# Designing a nanobody against a glutaredoxin family protein

The target is a glutaredoxin family protein from Bacillaceae.

Target sequence: MEPVLYTMDGCLSCFKAKQYLIQSNIYFIEKNLFTDLNAALEIKDLLGEVTAPVFVDGAFILKGSDILRIERK

Starting nanobody, numbered sequentially along the chain: QVQLVESGGGLVQAGGTLKLSCAASGSISGLSFMAWYRQAPGKQRELVASIFNGGKIDYADSVKGRFTISKDNAENTLYLRMNSLKPEDTAVYYCKAVYEGEDSATLYWGQGTQVTVSS

Predicted structure:
Amino acid sequence: MEPVLYTMDGCLSCFKAKQYLIQSNIYFIEKNLFTDLNAALEIKDLLGEVTAPVFVDGAFILKGSDILRIERK
Amino acid sequence: QVQLVESGGGLVQAGGTLKLSCAASGSISGLSFMAWYRQAPGKQRELVASIFNGGKIDYADSVKGRFTISKDNAENTLYLRMNSLKPEDTAVYYCKAVYEGEDSATLYWGQGTQVTVSS
Repeated sequence: MEPVLYTMDGCLSCFKAKQYLIQSNIYFIEKNLFTDLNAALEIKDLLGEVTAPVFVDGAFILKGSDILRIERK
Repeated sequence: QVQLVESGGGLVQAGGTLKLSCAASGSISGLSFMAWYRQAPGKQRELVASIFNGGKIDYADSVKGRFTISKDNAENTLYLRMNSLKPEDTAVYYCKAVYEGEDSATLYWGQGTQVTVSS
């Protein structure tokens, strides 16, 4: 499955995580929890609340500032 | 945790006015972004108006000049005043809010309030 970064509007930490991944040449599909109800429900099922940023790559789930620790490419 | 409850919807004739309210309760001091979204039958959910904690306001082009978003911090309530209503404004209106934590953000939304504009 392709890596997904879950974000939302009005989320500064989401912006930081997205910029970090782009600058690190890390591929991802972005899903906006504000407008994508299915993505919001996926995150709620996974984490118990609709929260962002979340990076998901298979069994790998990183939240918040942990995303900034992904190895640069 | 934050709870959002919308009210003020109803049936109104074209050209009419409605004022929607979204009451927020719980831990609201971290709310950084609040918005109204709407969803008409068979349509995608769309942004109507938004307000940031610093007071920056944005509107969808389709409602500019007719709708006004405002926030009452003392009552913890977000408002949407809708003037010159058109049948095209018929939708369920949802209030959404973002709680900005140090490391992440959490999205909250209400169950919505129906607005029906007859010709």

All structures and binding outcomes here are computed predictions, not laboratory measurements.

## Design 1

The binder's S104 and T106, in the CDR3 loop, only graze the target around T51. What is your verdict on S104->V + T106->V: a help, a hindrance, or neither?

Prediction: Neither, really. V104 packs against target A52 and K63, and V106 against target E49, without evident benefit. The starting nanobody remains the best design so far.

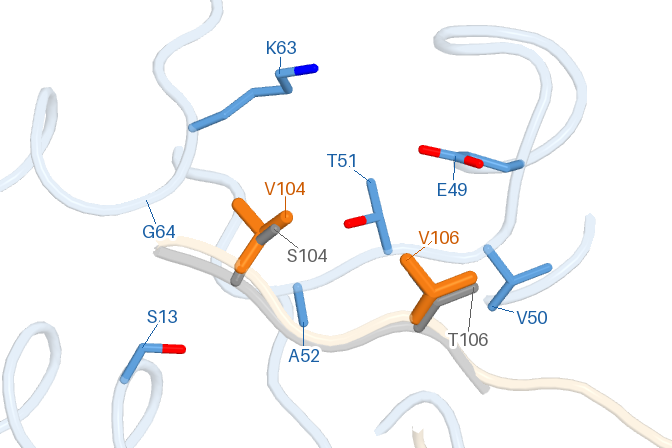
S104->V + T106->V near target E49, A52 and K63, with old side chains gray, new ones orange and target residues blue. Each close-up shows one of several predicted models, with close polar atoms joined by dashes; the discussion ignores those that don't recur across predictions.

## Design 2

Binder F33, in CDR1, rests on target D9, G10 and F34. L107, in CDR3, lies against target M8, L33, F34 and V50, with a backbone hydrogen bond to V50. Good or bad for binding: F33->W + L107->R?

Prediction: Bad, so both edits are dropped. No reliable binding pose emerges. A charged arginine probably suits this hydrophobic patch poorly, though tryptophan's bulk may also matter.

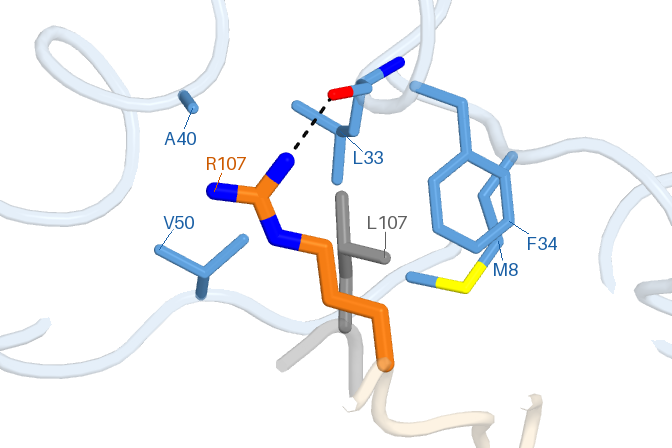
L107->R beside target M8, L33, F34 and V50.

## Design 3

The same two binder residues both touch target F34. Does F33->E + L107->F leave binding unchanged?

Prediction: No, binding drops sharply, and neither edit stays. The binder's placement is uncertain, but glutamate might repel target D9, and phenylalanine might crowd the patch.

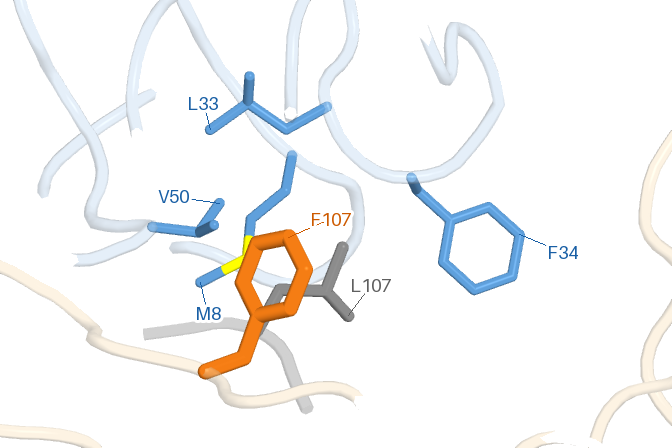
L107->F among target M8, L33, F34 and V50.

## Design 4

Binder T106 skims target E49 and V50, while L107 occupies the hydrophobic patch. Is T106->L + L107->I a help, a hindrance, or neither?

Prediction: A large hindrance, and we discard it. There is no dependable pose. Isoleucine branches close to the backbone and could disturb the pairing with target V50, but leucine may share the blame.

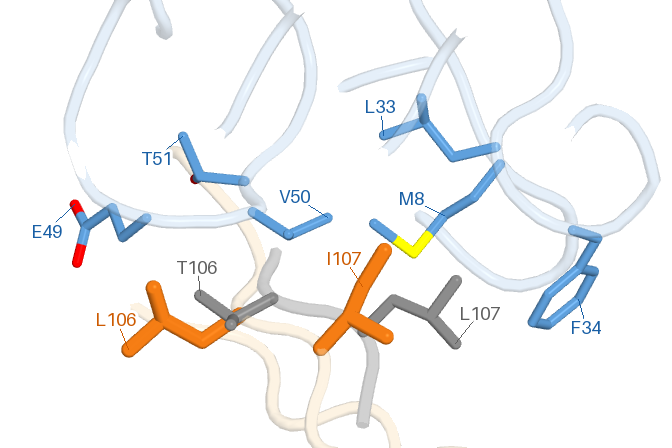
T106->L + L107->I near target M8, F34, E49 and V50.

## Design 5

In CDR3, E100 hydrogen-bonds to the backbone of target L12. D103 sits against target G64 and S65, hydrogen-bonding to the latter. Good or bad: E100->Y + D103->G?

Prediction: Very bad, so we keep neither. The new contacts cannot be trusted, but removing both acidic side chains plausibly costs the loop its polar anchors.

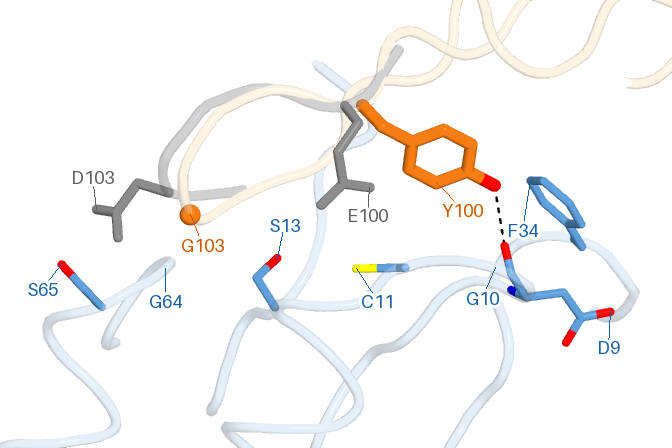
E100->Y + D103->G with target C11, S13, G64 and S65.

## Design 6

Binder F33 covers target D9, G10 and F34, V98 in CDR3 meets target M8 and F34, and T106 hardly engages. Does F33->Y + V98->A + T106->V leave binding unchanged?

Prediction: Yes, roughly, so we stay with the start. Y33 keeps the same partners, while A98 and V106 make only light contact. The preserved aromatic ring may explain the tolerance at 33.

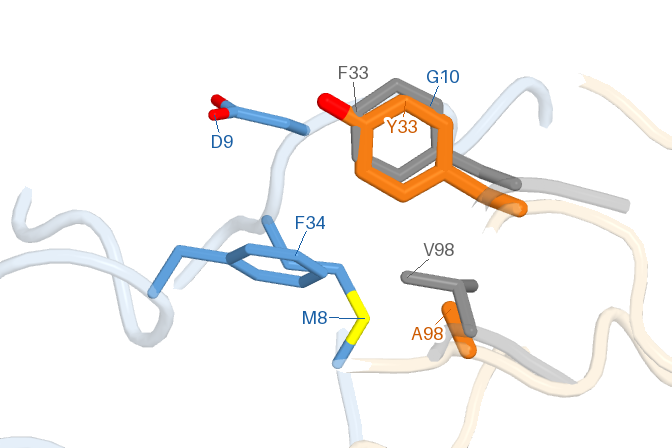
F33->Y + V98->A beside target M8, D9, G10 and F34.

## Design 7

K96, in CDR3, leans on target F34 and hydrogen-bonds to its backbone. D103 holds target S65, and L107 fills the hydrophobic patch. Your verdict on K96->W + D103->V + L107->F: help, hindrance, or neither?

Prediction: A hindrance, and it is set aside. No clear pose results. Lost hydrogen bonds and extra bulk around target F34 are both possible causes.

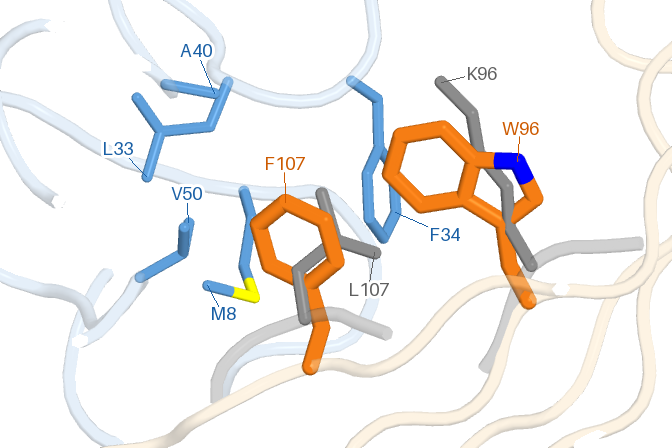
K96->W + L107->F near target M8, F34, A40 and V50.

## Design 8

A105, in CDR3, nestles against target C11 while its backbone bonds to target T51 and A52. F33 lies over target G10. Good or bad: F33->L + A105->I?

Prediction: Very bad, and neither is kept. The arrangement is unresolved. Isoleucine may be too large for such close backbone pairing, and position 33 also loses its ring.

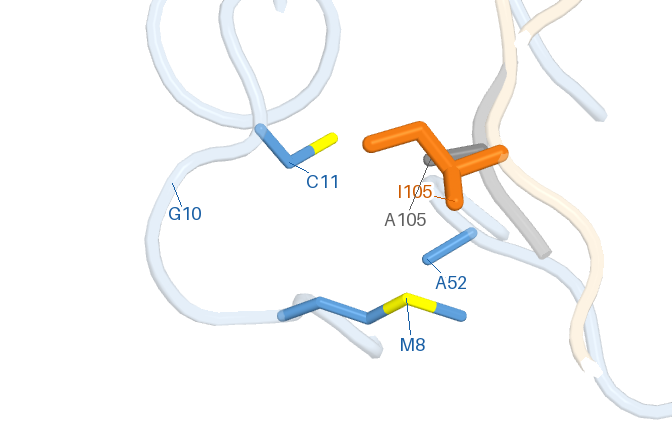
A105->I beside target M8, G10, C11 and A52.

## Design 9

S32, in CDR1, brushes target G10, while A105 and L107 pair with the target's backbone at A52 and V50. Does S32->T + A105->M + L107->F leave binding unchanged?

Prediction: No, binding goes down, so the start stands. The binder cannot be placed reliably. Larger side chains at 105 and 107 could push the paired backbones apart.

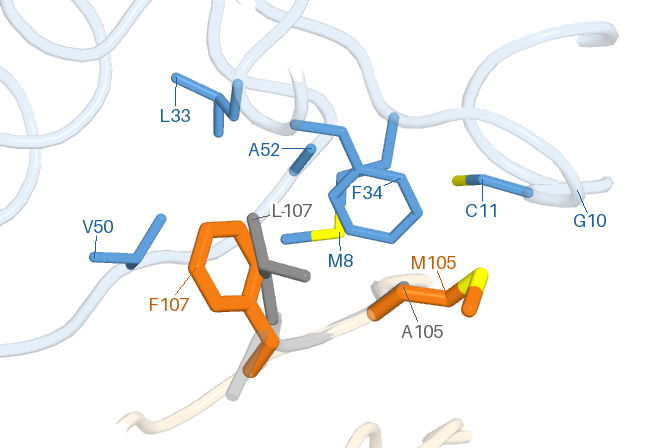
A105->M + L107->F among target M8, C11, F34, V50 and A52.

## Design 10

A35, in CDR1, has no steady partner, and E100 bonds to target L12. Would you call A35->G + E100->R a help, a hindrance, or neither?

Prediction: A hindrance, and we drop it. Without a trustworthy pose, contacts cannot explain why. Glycine might loosen the fold, or arginine might forfeit the hydrogen bond.

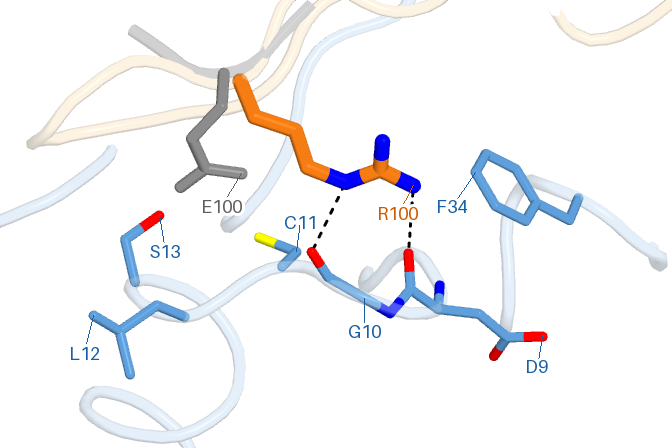
E100->R near target C11, L12 and S13.

## Design 11

G101, in CDR3, makes no lasting contact, and T106 only skims target E49 and its neighbors. Good or bad: G101->R + T106->V?

Prediction: Good, and this becomes the best design so far. R101 forms a salt bridge with target E49, V106 packs against that same glutamate, and the S104 backbone gains a hydrogen bond to target S13. The charge pair is a likely contributor, since earlier designs containing V106 show no gain, but it is not tested alone.

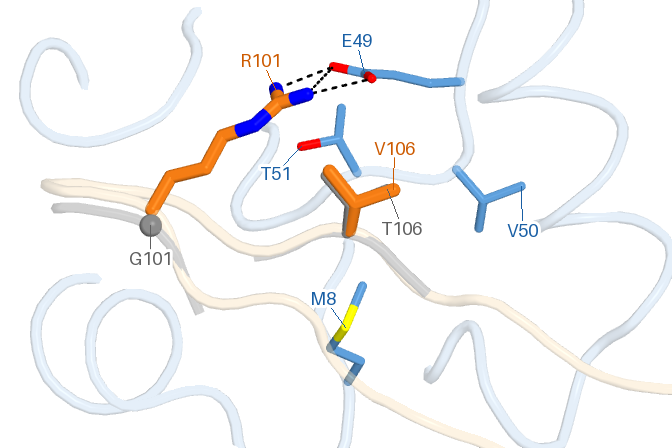
G101->R + T106->V beside target E49, V50 and T51.

## Design 12

E102, in CDR3, just reaches target S13, and V106 rests on target E49. Does E102->G + V106->T leave binding unchanged?

Prediction: No, binding goes down, so E102 and V106 stay. Both new residues touch only lightly, and S104 loses its bond to target S13. Weaker packing or a floppier loop could be responsible.

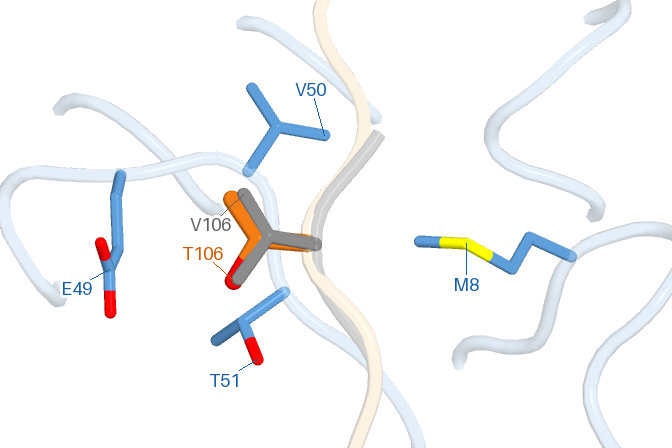
V106->T near target M8, E49, V50 and T51.

## Design 13

Binder V98 and L107 both press on target M8 and F34, while E102 grazes target S13. Help, hindrance, or neither: V98->A + E102->R + L107->A?

Prediction: A large help, and all three edits carry forward. A98 still meets target F34, R102 only grazes target S13, and A107 gives up target L33 but retains its other contacts. A105 now reaches target M8, and framework residue W109 reaches target F34. Smaller side chains may let the neighbors settle closer, though the charge reversal could contribute.

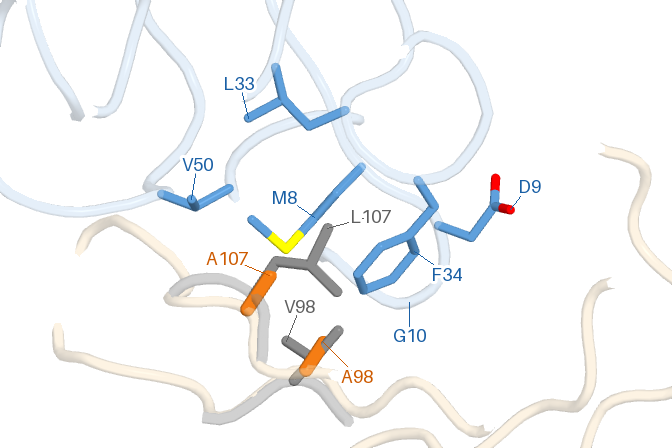
V98->A + L107->A among target M8, L33, F34 and V50.

## Design 14

Binder F33 and A107 both contact target F34, while V106 now only brushes the surface around target E49. Good or bad: F33->Y + V106->I + A107->L?

Prediction: Very bad, so design 13 stands. Y33 keeps the old contacts, I106 meets target E49, and L107 regains target L33, but W109 loses target F34. Leucine may act as a wedge, making contacts of its own while holding tryptophan away.

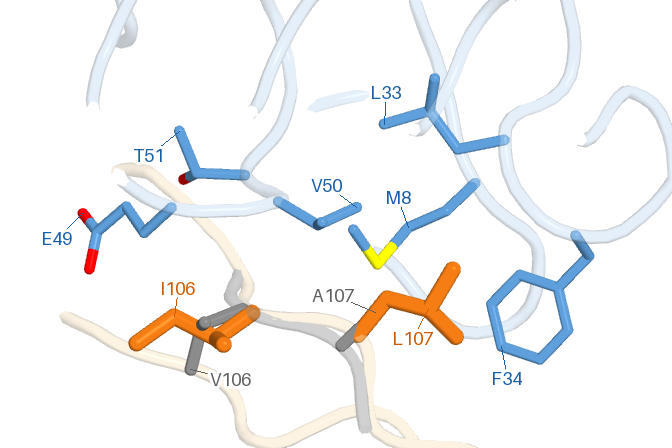
V106->I + A107->L beside target L33, F34, E49 and V50.

## Design 15

Binder R101 pairs with target E49, and D103 hydrogen-bonds to target S13 and S65. Does R101->K + D103->R leave binding unchanged?

Prediction: No, binding falls steeply, and both are rejected. K101 finds no steady partner, R103 merely rests on target S65, and S104 loses its bond to target S13. New bonds from E100 to target L12 and S13 apparently cannot replace the lost polar network.

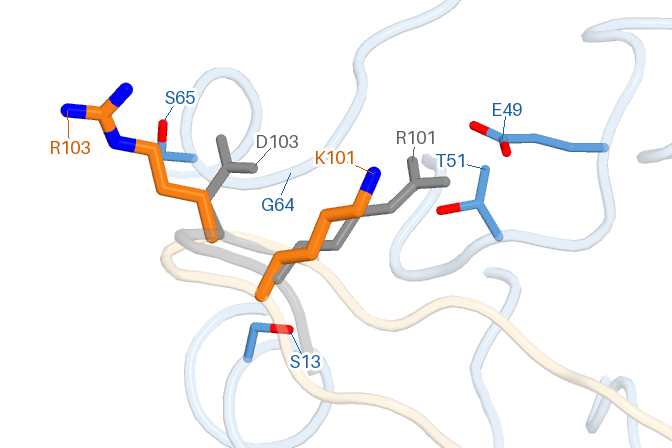
R101->K + D103->R near target S13, E49 and S65.

## Design 16

Binder F33 lies on target D9, G10 and F34, and D103 fits against target G64 and S65. Your verdict on F33->N + D103->H: help, hindrance, or neither?

Prediction: A large hindrance, so neither stays. The pose is in doubt. Asparagine probably cannot replace the aromatic packing, and histidine may fit poorly beside target S65.

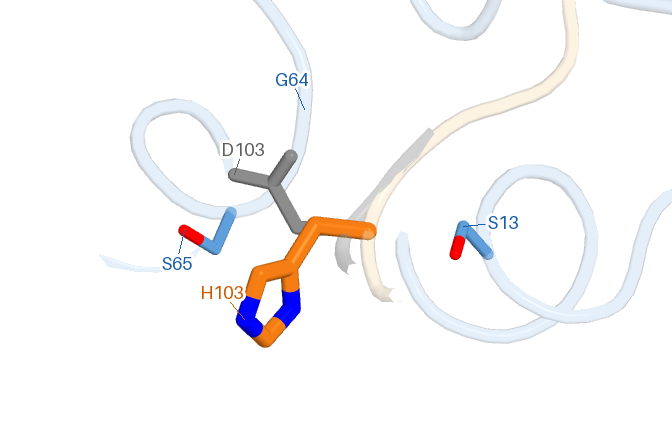
D103->H beside target S13, G64 and S65.

## Design 17

Binder A98 touches target F34, and the S104 backbone bonds to target S13. Good or bad: A98->D + S104->D?

Prediction: Very bad, and we discard both. D98 shifts to target M8, and D104 bonds to target T51 instead. D103 loses its bond to the backbone of target S65, and A105 loses target M8. Burying a charge at 98 is probably costly, and D104 may displace the loop.

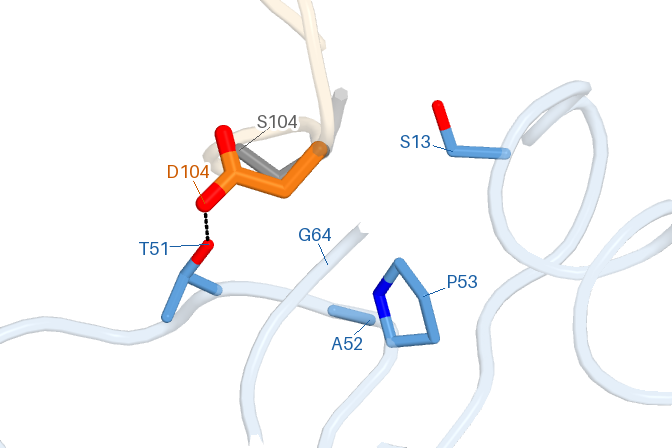
S104->D near target S13, T51, A52 and P53.

## Design 18

Binder D103 bonds to target S13 and S65, while A107 touches target M8, F34 and V50. Does D103->N + A107->G leave binding unchanged?

Prediction: No, binding goes up, making this the best design so far. N103 keeps its backbone bond to target S13 and rests on target S65 without bonding to it. G107 retains only the backbone bond to target V50. These reduced contacts do not explain the gain, though glycine might ease the backbone pairing.

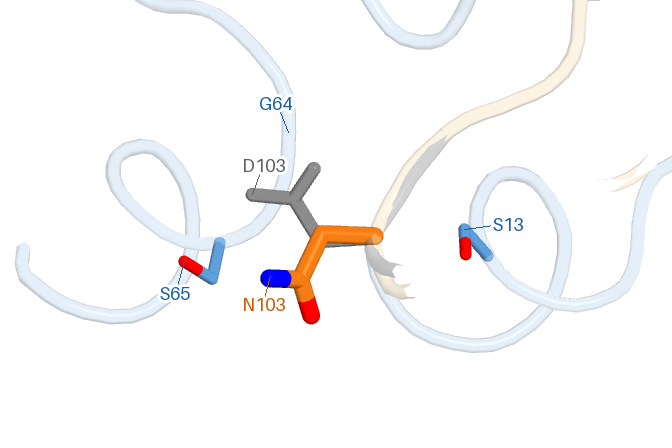
D103->N beside target S13, G64 and S65.

## Design 19

Binder G107 pairs with the backbone of target V50, and its CDR3 neighbor Y108 scarcely reaches target F34. Is G107->E + Y108->F a help, a hindrance, or neither?

Prediction: A large hindrance, and neither is kept. The binder adopts a different pose, with E107 grazing target L33 and F34 and F108 lacking a steady partner. A charge facing the hydrophobic patch probably disrupts the backbone pairing.

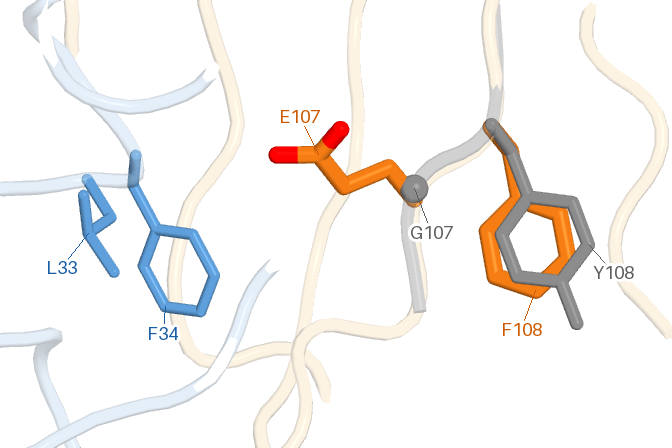
G107->E + Y108->F near target L33 and F34, with the old binder laid onto the new pose.

## What does this target want from a binder?

Design 18 is the best overall, predicted to bind far better than the start. It carries V98->A + G101->R + E102->R + D103->N + T106->V + L107->G.

Final sequence: QVQLVESGGGLVQAGGTLKLSCAASGSISGLSFMAWYRQAPGKQRELVASIFNGGKIDYADSVKGRFTISKDNAENTLYLRMNSLKPEDTAVYYCKAAYERRNSAVGYWGQGTQVTVSS

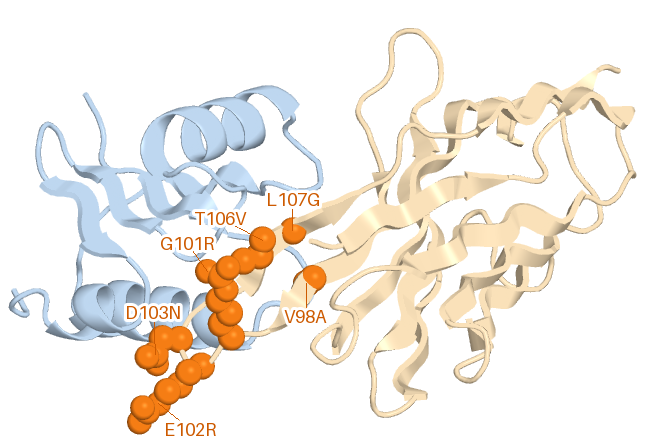
The whole final complex, with the target pale blue, the binder pale orange and side chains that differ from the start as orange spheres.

The predictions favor surrounding target F34 with binder F33, Y37, K96, A98 and W109, keeping a phenylalanine-like ring at 33 and a small, uncharged side chain at 98. They also favor alanine at 105 and glycine or alanine at 107, where the binder's backbone pairs with target A52 and V50.

Around this core, they favor arginine at 101 for target E49, valine at 106, asparagine or aspartate at 103 beside target S65, and backbone bonds from 103 and 104 to target S13.

They disfavor bulk at 105 and 107, charge at 98 or 107, and glutamate or asparagine in place of the ring at 33. Because every design combines edits, each preference for a single position remains an inference.